User: How does this minibinder sit on its target, coenzyme PQQ synthesis protein D (PqqD) from Actinomycetes?

Starting design: SLLNQAIAFMEEKFKEDLEKLVEKYGEDSMPQIKRAVKKAAMDVVKEARKRAEEKGLEDEEITSEMVQEVVEENGPKFWKKHKKELLEFLNQ

Target: MERIEVDLHDRGNAAVLRLPPRRFPGVLIQGDSLSVLREDVELVRAALRAGDLVTAREWADHLGAELDALLGHYVAVLDRDGITLPFVRPPPPPGPTAGPAPDWAGDGG

The two are predicted to dock like this:
């Protein structure tokens, strides 16, 4: 086990931090969250294999919204802290689903 | 999107149960809890589409009222199914 100091830019479920060897911060994705993201992709793939294009689109749009929210959070944190983005600035995500979390989610929303 | 509507209706209907799950298993369990909700919500969407097809309606003609009816009538069954799977994960 190695222990190191990091630059913490945001804490929470999707923490934003910079590991000292890196030039830019990353997003810490918990292993269970990563597993859900992978499964969302598999749900799209399974629907496509079944020829159910409507279901595939619904899962893909949901996954896209989740990724848009995560990337938007990263961009907002870097903008707040005055750090140049390491990529071309993405367009803003559609609609208010990038906004506050549900009340029951426990993130203060 | 029908899925986003179904998620919202399921979250509202089962809000107290979801709050209890977060309290018991902690905020670290939120991704699995959310996953269970959205899987139940997809069952709602599929049932709403089935009812629409039986009435000769296109997917675009499915109203939020129709989705809400499915949530009220079948939501508990769909939630129970996916909550069972969720609890198997959380209690390992």
């Amino acid at each position: 086990m190695e222990r190191i100091e990091v630059d913490l830019h945001d804490r929470g479920n999707a923490a934003v931090l910079r590991l000292p060897p890196r030039r830019f911060p990353g997003v810490l994705i918990q292993g269970d969250s990563l597993s859900v993201l992978r499964e969302d992709v598999e749900l799209v793939r399974a629907a496509l294999r079944a020829g159910d294009l409507v279901t595939a689109r619904e899962w893909a749009d949901h996954l896209g919204a989740e990724l848009d929210a995560l990337l938007g959070h990263y961009v907002a944190v870097l903008d707040r802290d005055g750090i140049t983005l390491p990529f071309v600035r993405p367009p803003p995500p559609p609609g208010p689903t990038a906004g506050p979390a549900p009340d029951w989610a426990g993130d203060g929303g | 999107s029908l899925l986003n509507q179904a998620i919202a209706f399921m979250e509202e209907k089962f809000k107290e149960d979801l709050e209890k799950l977060v309290e018991k298993y902690g905020e670290d369990s939120m991704p699995q809890i959310k996953r269970a909700v959205k899987k139940a919500a997809m069952d709602v969407v599929k049932e709403a589409r089935k009812r629409a097809e039986e009435k000769g309606l296109e997917d675009e003609e499915i109203t939020s009222e129709m989705v809400q009816e499915v949530v009220e009538e079948n939501g508990p069954k769909f939630w129970k199914k996916h909550k069972k799977e969720l609890l198997e994960f959380l209690n390992q």

Expert: The structures and binding effects here are all computed, not measured. The binder uses two helices, which together surround the target's Trp104. Helix 1 also rests against the target's Glu58, Trp59 and His62, while helix 2 offers lysines and arginines to acidic target residues, including Glu39, Asp40 and Asp52. Each variant is compared with the parent, the best design so far.

User: What does tyrosine in place of the binder's Arg35 do?

Expert: Arg35, on helix 2, touches the target's Val36 and forms a salt bridge with its Glu39. The variant underperforms in silico. No reliable pose emerges, perhaps because neutral tyrosine cannot keep the charge pairing.

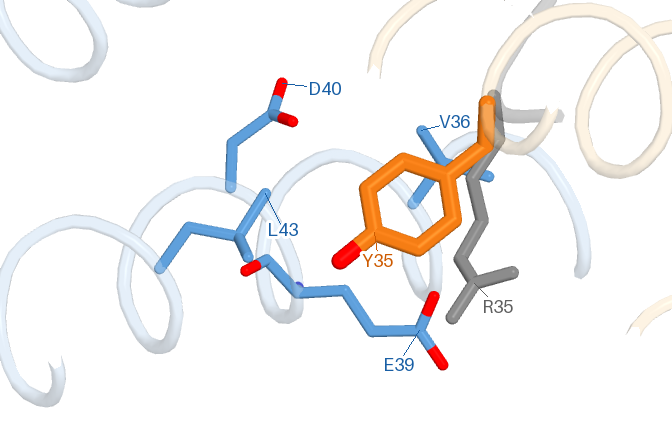
Tyrosine (orange) in place of Arg35 (gray), with target Val36, Glu39, Asp40 and Leu43 (blue). Each close-up shows one of several predicted models, with close polar atoms joined by dashes; only those that persist from model to model count as bonds in the text.

User: And isoleucine in place of Asn4?

Expert: Asn4, on helix 1, grazes the target's His62 and Thr97. This swap outperforms the parent in silico and is carried forward. Isoleucine only brushes the target, but binder Ser1 gains a hydrogen bond to target Glu58 and binder Ile7 meets target His62, which loses its hydrogen bond to binder Lys38. The benefit may come from reseating helix 1.

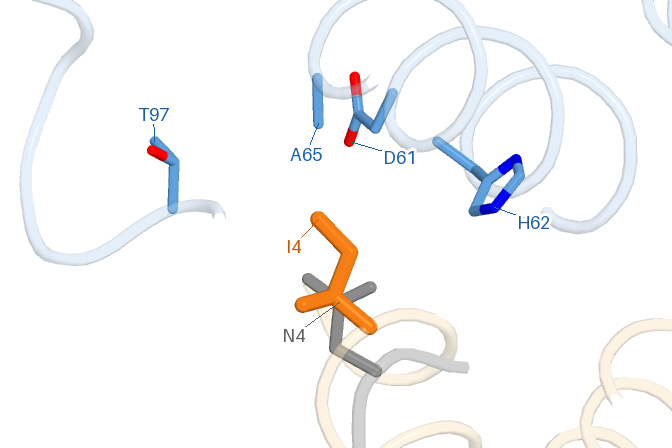
Isoleucine in place of Asn4, with target Asp61, His62, Ala65 and Thr97.

User: What about phenylalanine in place of Met42?

Expert: Met42, on helix 2, lies against the target's Thr55 and Trp59. In silico, the variant underperforms badly. Its placement is uncertain; a rigid ring may not fit where flexible methionine does.

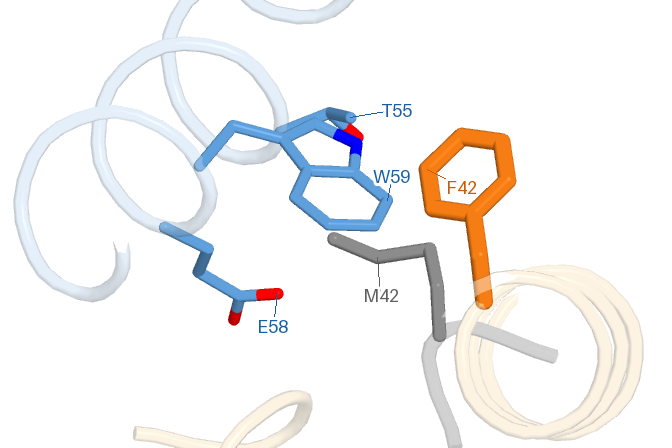
Phenylalanine in place of Met42, with target Thr55, Glu58 and Trp59.

User: Phenylalanine in place of Lys39?

Expert: In this parent, Lys39 on helix 2 only skims the target's Glu39 and Trp59. The variant comes out about level in silico, so the parent stays. The ring packs against both and the target's Leu43, possibly trading charge attraction for nonpolar contact.

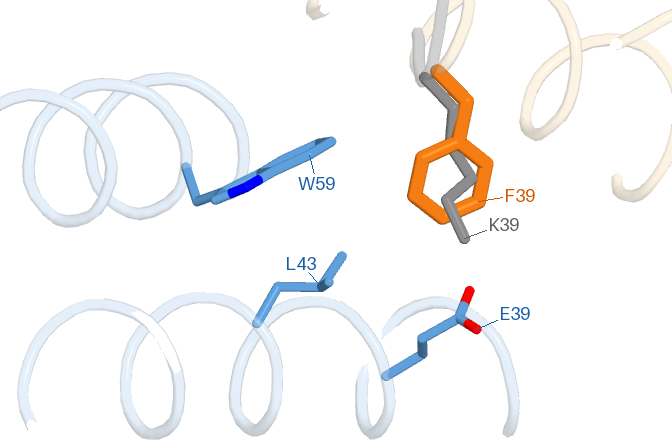
Phenylalanine in place of Lys39, with target Glu39, Leu43 and Trp59.

User: How does threonine in place of Leu18 fare?

Expert: Leu18, on helix 1, presses on the target's Trp104. Threonine underperforms in silico. It makes no lasting contact, the pose shifts, and the binder's Glu11 and Glu19 also leave Trp104, suggesting that leucine's nonpolar bulk holds this cluster together.

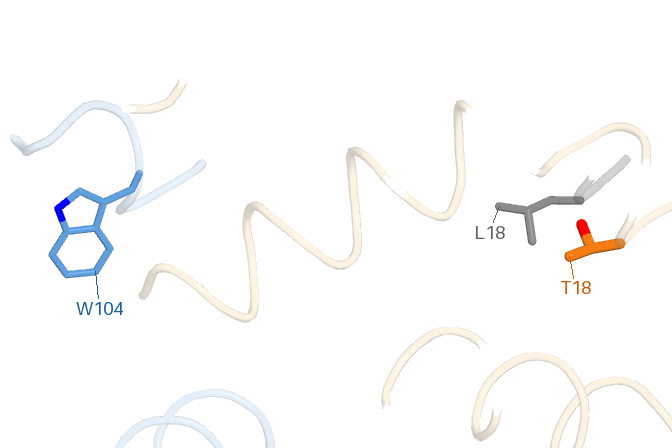
Threonine in place of Leu18, with target Trp104.

User: Isoleucine in place of Gln32?

Expert: Gln32, on helix 2, just reaches the target's Val36. The swap underperforms by a wide margin in silico. Isoleucine finds no steady partner, and helix 1 loses contacts with the target's Glu58, His62 and Pro102, so the disturbance seems to spread.

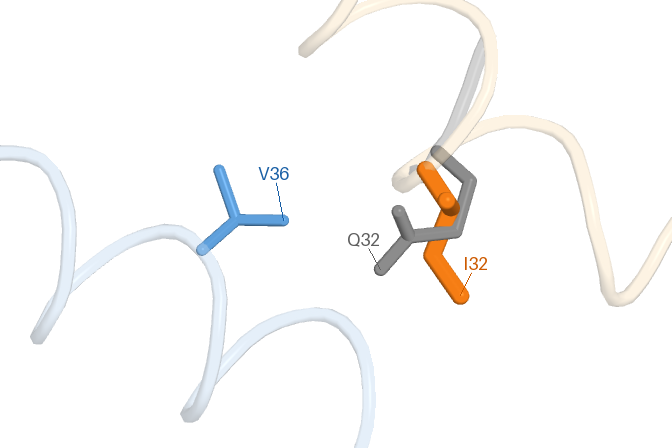
Isoleucine in place of Gln32, with target Val36.

User: Leucine in place of Asp28?

Expert: Asp28, on helix 2, has only glancing contact with the target's Asp32. This variant falls far below the parent in silico. It has no dependable pose, and so faint a contact does not explain the loss.

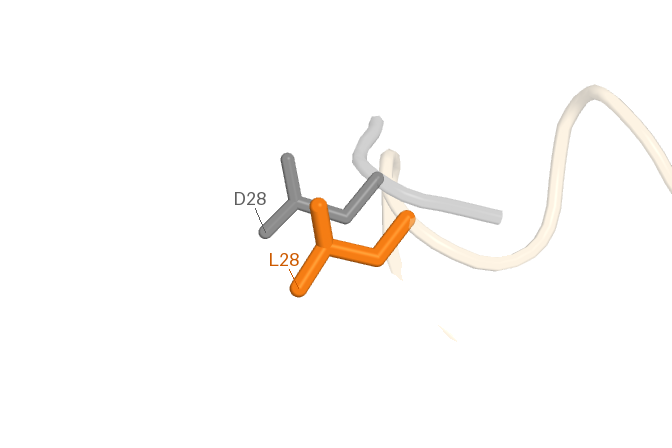
Leucine in place of the binder's Asp28.

User: What happens with asparagine in place of Arg35?

Expert: The parent's Arg35 lies against target Glu39 and pairs with its charge. Asparagine underperforms in silico. It touches the target's Val36 and hydrogen-bonds to Glu39, while the binder's first two residues lose their hydrogen bonds to target Glu58. As with tyrosine, the missing positive charge is a likely cause.

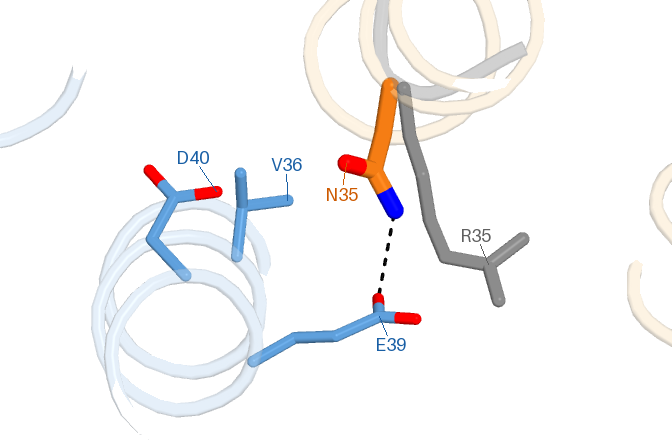
Asparagine in place of Arg35, with target Val36, Glu39 and Asp40.

User: And asparagine in place of Ser1?

Expert: Ser1, at the binder's tip, hydrogen-bonds to the target's Glu58. In silico, this swap underperforms heavily. No pose is predicted with confidence; serine's small hydroxyl may suit a spacing that the longer amide cannot match.

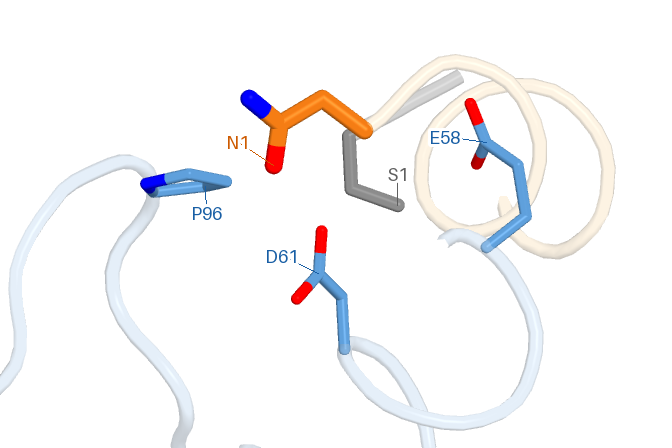
Asparagine in place of Ser1, with target Glu58, Asp61 and Pro96.

User: Valine in place of Glu11?

Expert: Glu11, on helix 1, lies along the target's Pro102 and Trp104. The variant underperforms the parent in silico. Valine keeps only Trp104, and the binder's Ile7 and Glu19 lose contacts too. Glutamate's length probably lets it span both target rings.

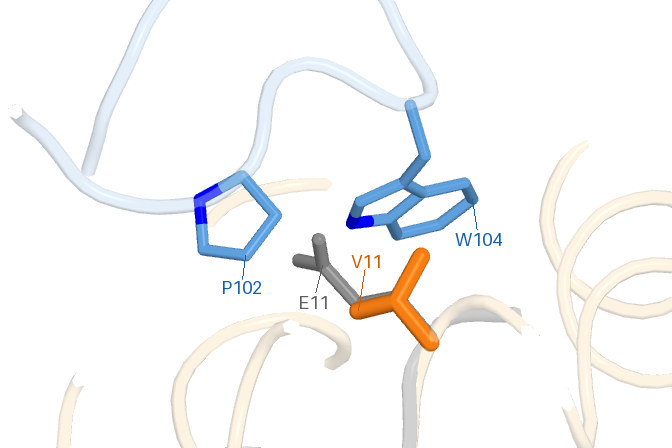
Valine in place of Glu11, with target Pro102 and Trp104.

User: Valine in place of Ile4?

Expert: Ile4 lightly touches the target's Asp61, Ala65 and Thr97. Valine underperforms sharply in silico. It settles against the target's Thr97 and Ala98, but binder Leu2 loses its backbone hydrogen bond to target Glu58, and binder Ile7 leaves target His62. Isoleucine's extra carbon may help position helix 1.

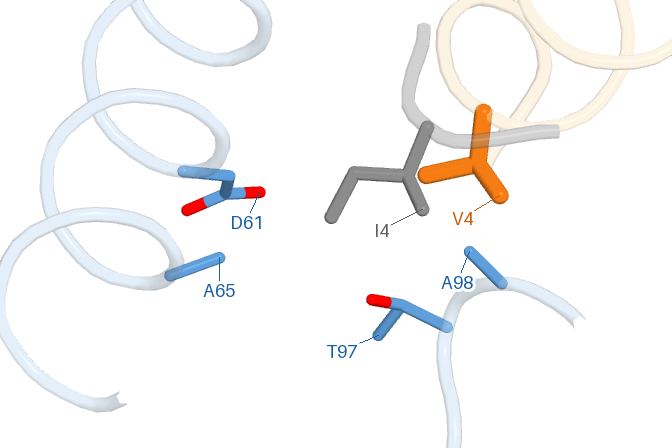
Valine in place of Ile4, with target Asp61, Ala65, Thr97 and Ala98.

User: What of tyrosine in place of Asp28?

Expert: Asp28 hardly meets the target's Asp32. The variant greatly underperforms in silico. Tyrosine makes the same faint contact, which explains little. Since leucine also fares poorly, aspartate may serve the binder's own shape, perhaps by stabilizing the start of helix 2.

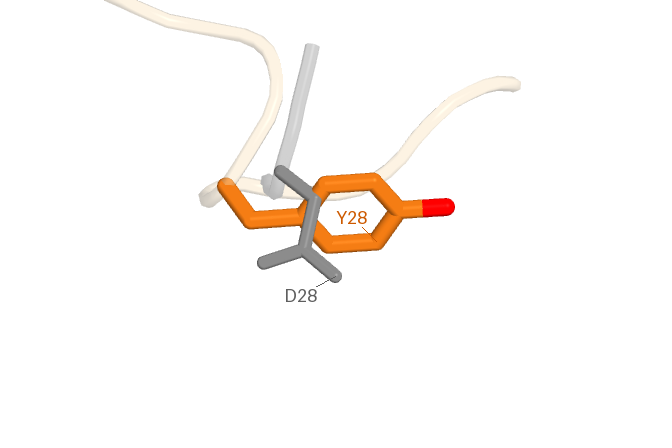
Tyrosine in place of the binder's Asp28.

User: Histidine in place of Met42?

Expert: Met42 rests on the target's Thr55 and Trp59. Histidine underperforms severely in silico. Like phenylalanine, it yields no trustworthy pose, suggesting that this spot prefers a flexible chain to a ring, polar or not.

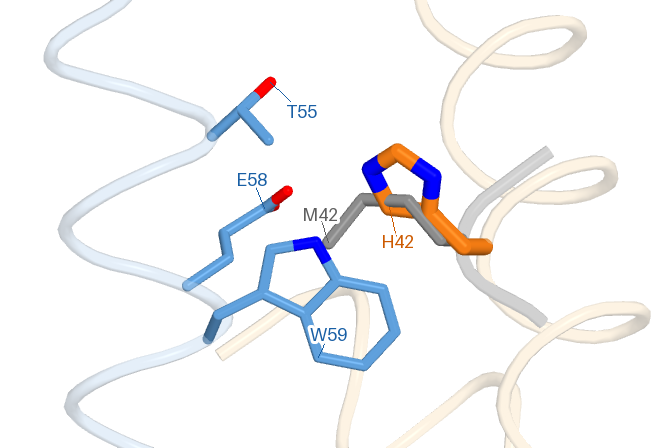
Histidine in place of Met42, with target Thr55, Glu58 and Trp59.

User: Threonine in place of Pro31?

Expert: Pro31, on helix 2, sits against the target's Asp32 and Ser33. The variant outperforms in silico and becomes the parent. Threonine touches the target's Asp32 and Val36 and hydrogen-bonds to its Ser33, while binder Asp59 meets target Val54. A hydroxyl, which proline lacks, plausibly suits this polar patch.

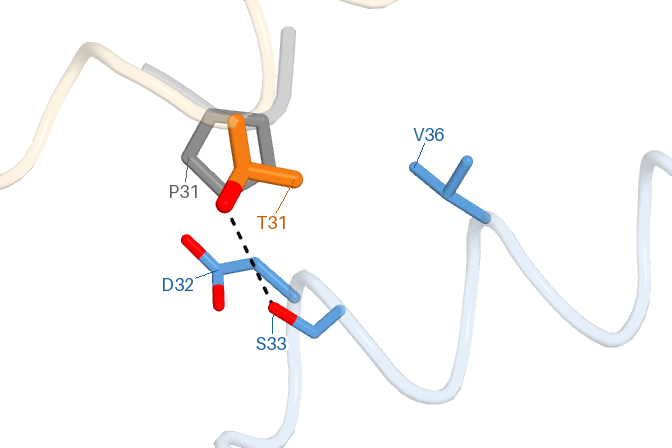
Threonine in place of Pro31, with target Asp32, Ser33 and Val36.

User: On this parent, what does phenylalanine in place of Lys39 do?

Expert: Lys39 now forms a salt bridge with the target's Glu39 and leans on its Trp59. The result is essentially unchanged in silico, and lysine stays. The ring covers the target's Glu39, Leu43 and Trp59, but the salt bridge goes, as does binder Arg35's packing on Glu39. Gains and losses may cancel.

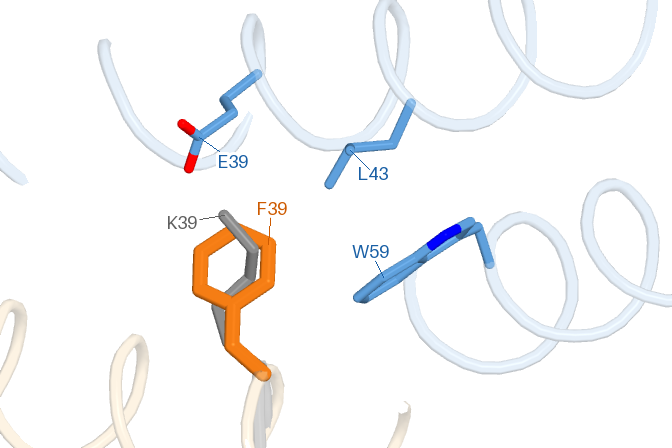
Phenylalanine in place of Lys39, with target Glu39, Leu43 and Trp59.

User: Valine in place of Asp59?

Expert: Asp59, in a binder loop, contacts the target's Val54. This swap outperforms in silico and is kept. Valine touches the same residue, and a nonpolar side chain is probably a better neighbor for it than a carboxylate.

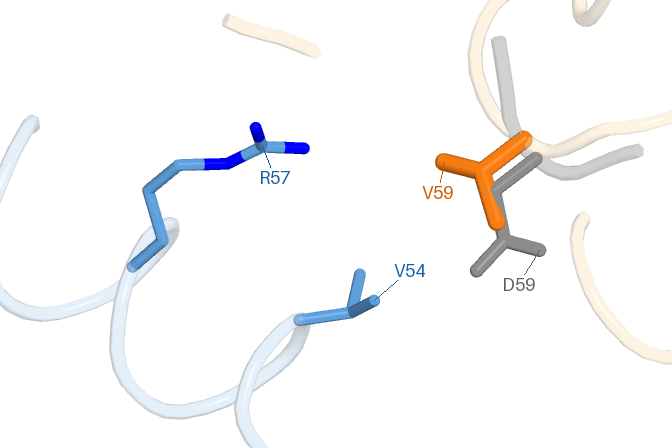
Valine in place of Asp59, with target Val54 and Arg57.

User: Leucine in place of Met30?

Expert: Met30, on helix 2, nestles against the target's Trp104, Ala105 and Gly109. The variant roughly matches the parent in silico and is not kept. Leucine retains the first two contacts and trades Gly109 for the target's Gly108, so either nonpolar chain seems adequate.

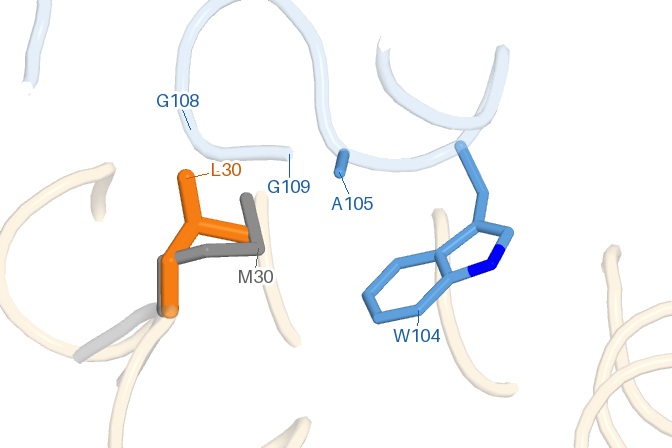
Leucine in place of Met30, with target Trp104, Ala105, Gly108 and Gly109.

User: Which design is best overall, and what does this target want?

Expert: The design carrying Ile4, Thr31 and Val59, which far outperforms the start in silico and has a confidently predicted interface: SLLIQAIAFMEEKFKEDLEKLVEKYGEDSMTQIKRAVKKAAMDVVKEARKRAEEKGLEVEEITSEMVQEVVEENGPKFWKKHKKELLEFLNQ

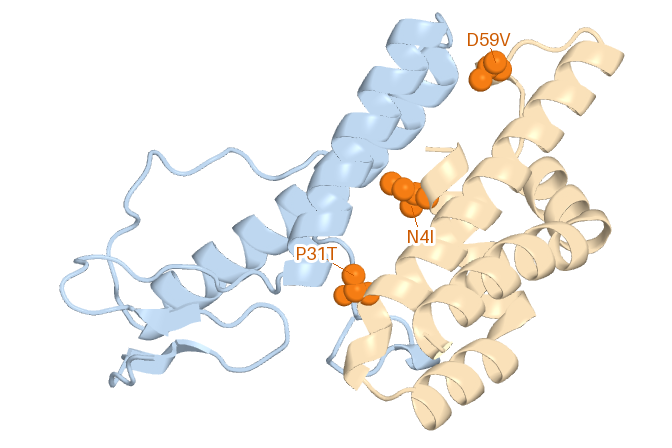
The final complex, with the target pale blue, the binder pale orange and side chains that differ from the start as orange spheres.

The predictions favor enclosing the target's Trp104, with a sizable nonpolar side chain at binder position 18, a long one at 11, and methionine or leucine at 30. Near the target's Glu58 and His62, they favor the binder's small, hydrogen-bonding Ser1, with Leu3 and Ile7 making contact and Ile4 apparently helping to seat them.

Along helix 2, they favor threonine at 31 beside target Ser33, a positive charge at 35 for target Glu39, and flexible methionine at 42 against target Thr55 and Trp59. Binder position 39 accepts lysine or phenylalanine, and 59 prefers nonpolar valine beside target Val54. The binder's Lys15, Lys38 and Arg49 form modelled salt bridges, though no variant tests them.

The predictions argue against rings at binder position 42, neutral residues at 35, shorter side chains at 4, 11 or 18, and asparagine at 1. They also disfavor hydrophobic replacements for the binder's Asp28 and Gln32, even though both scarcely reach the target.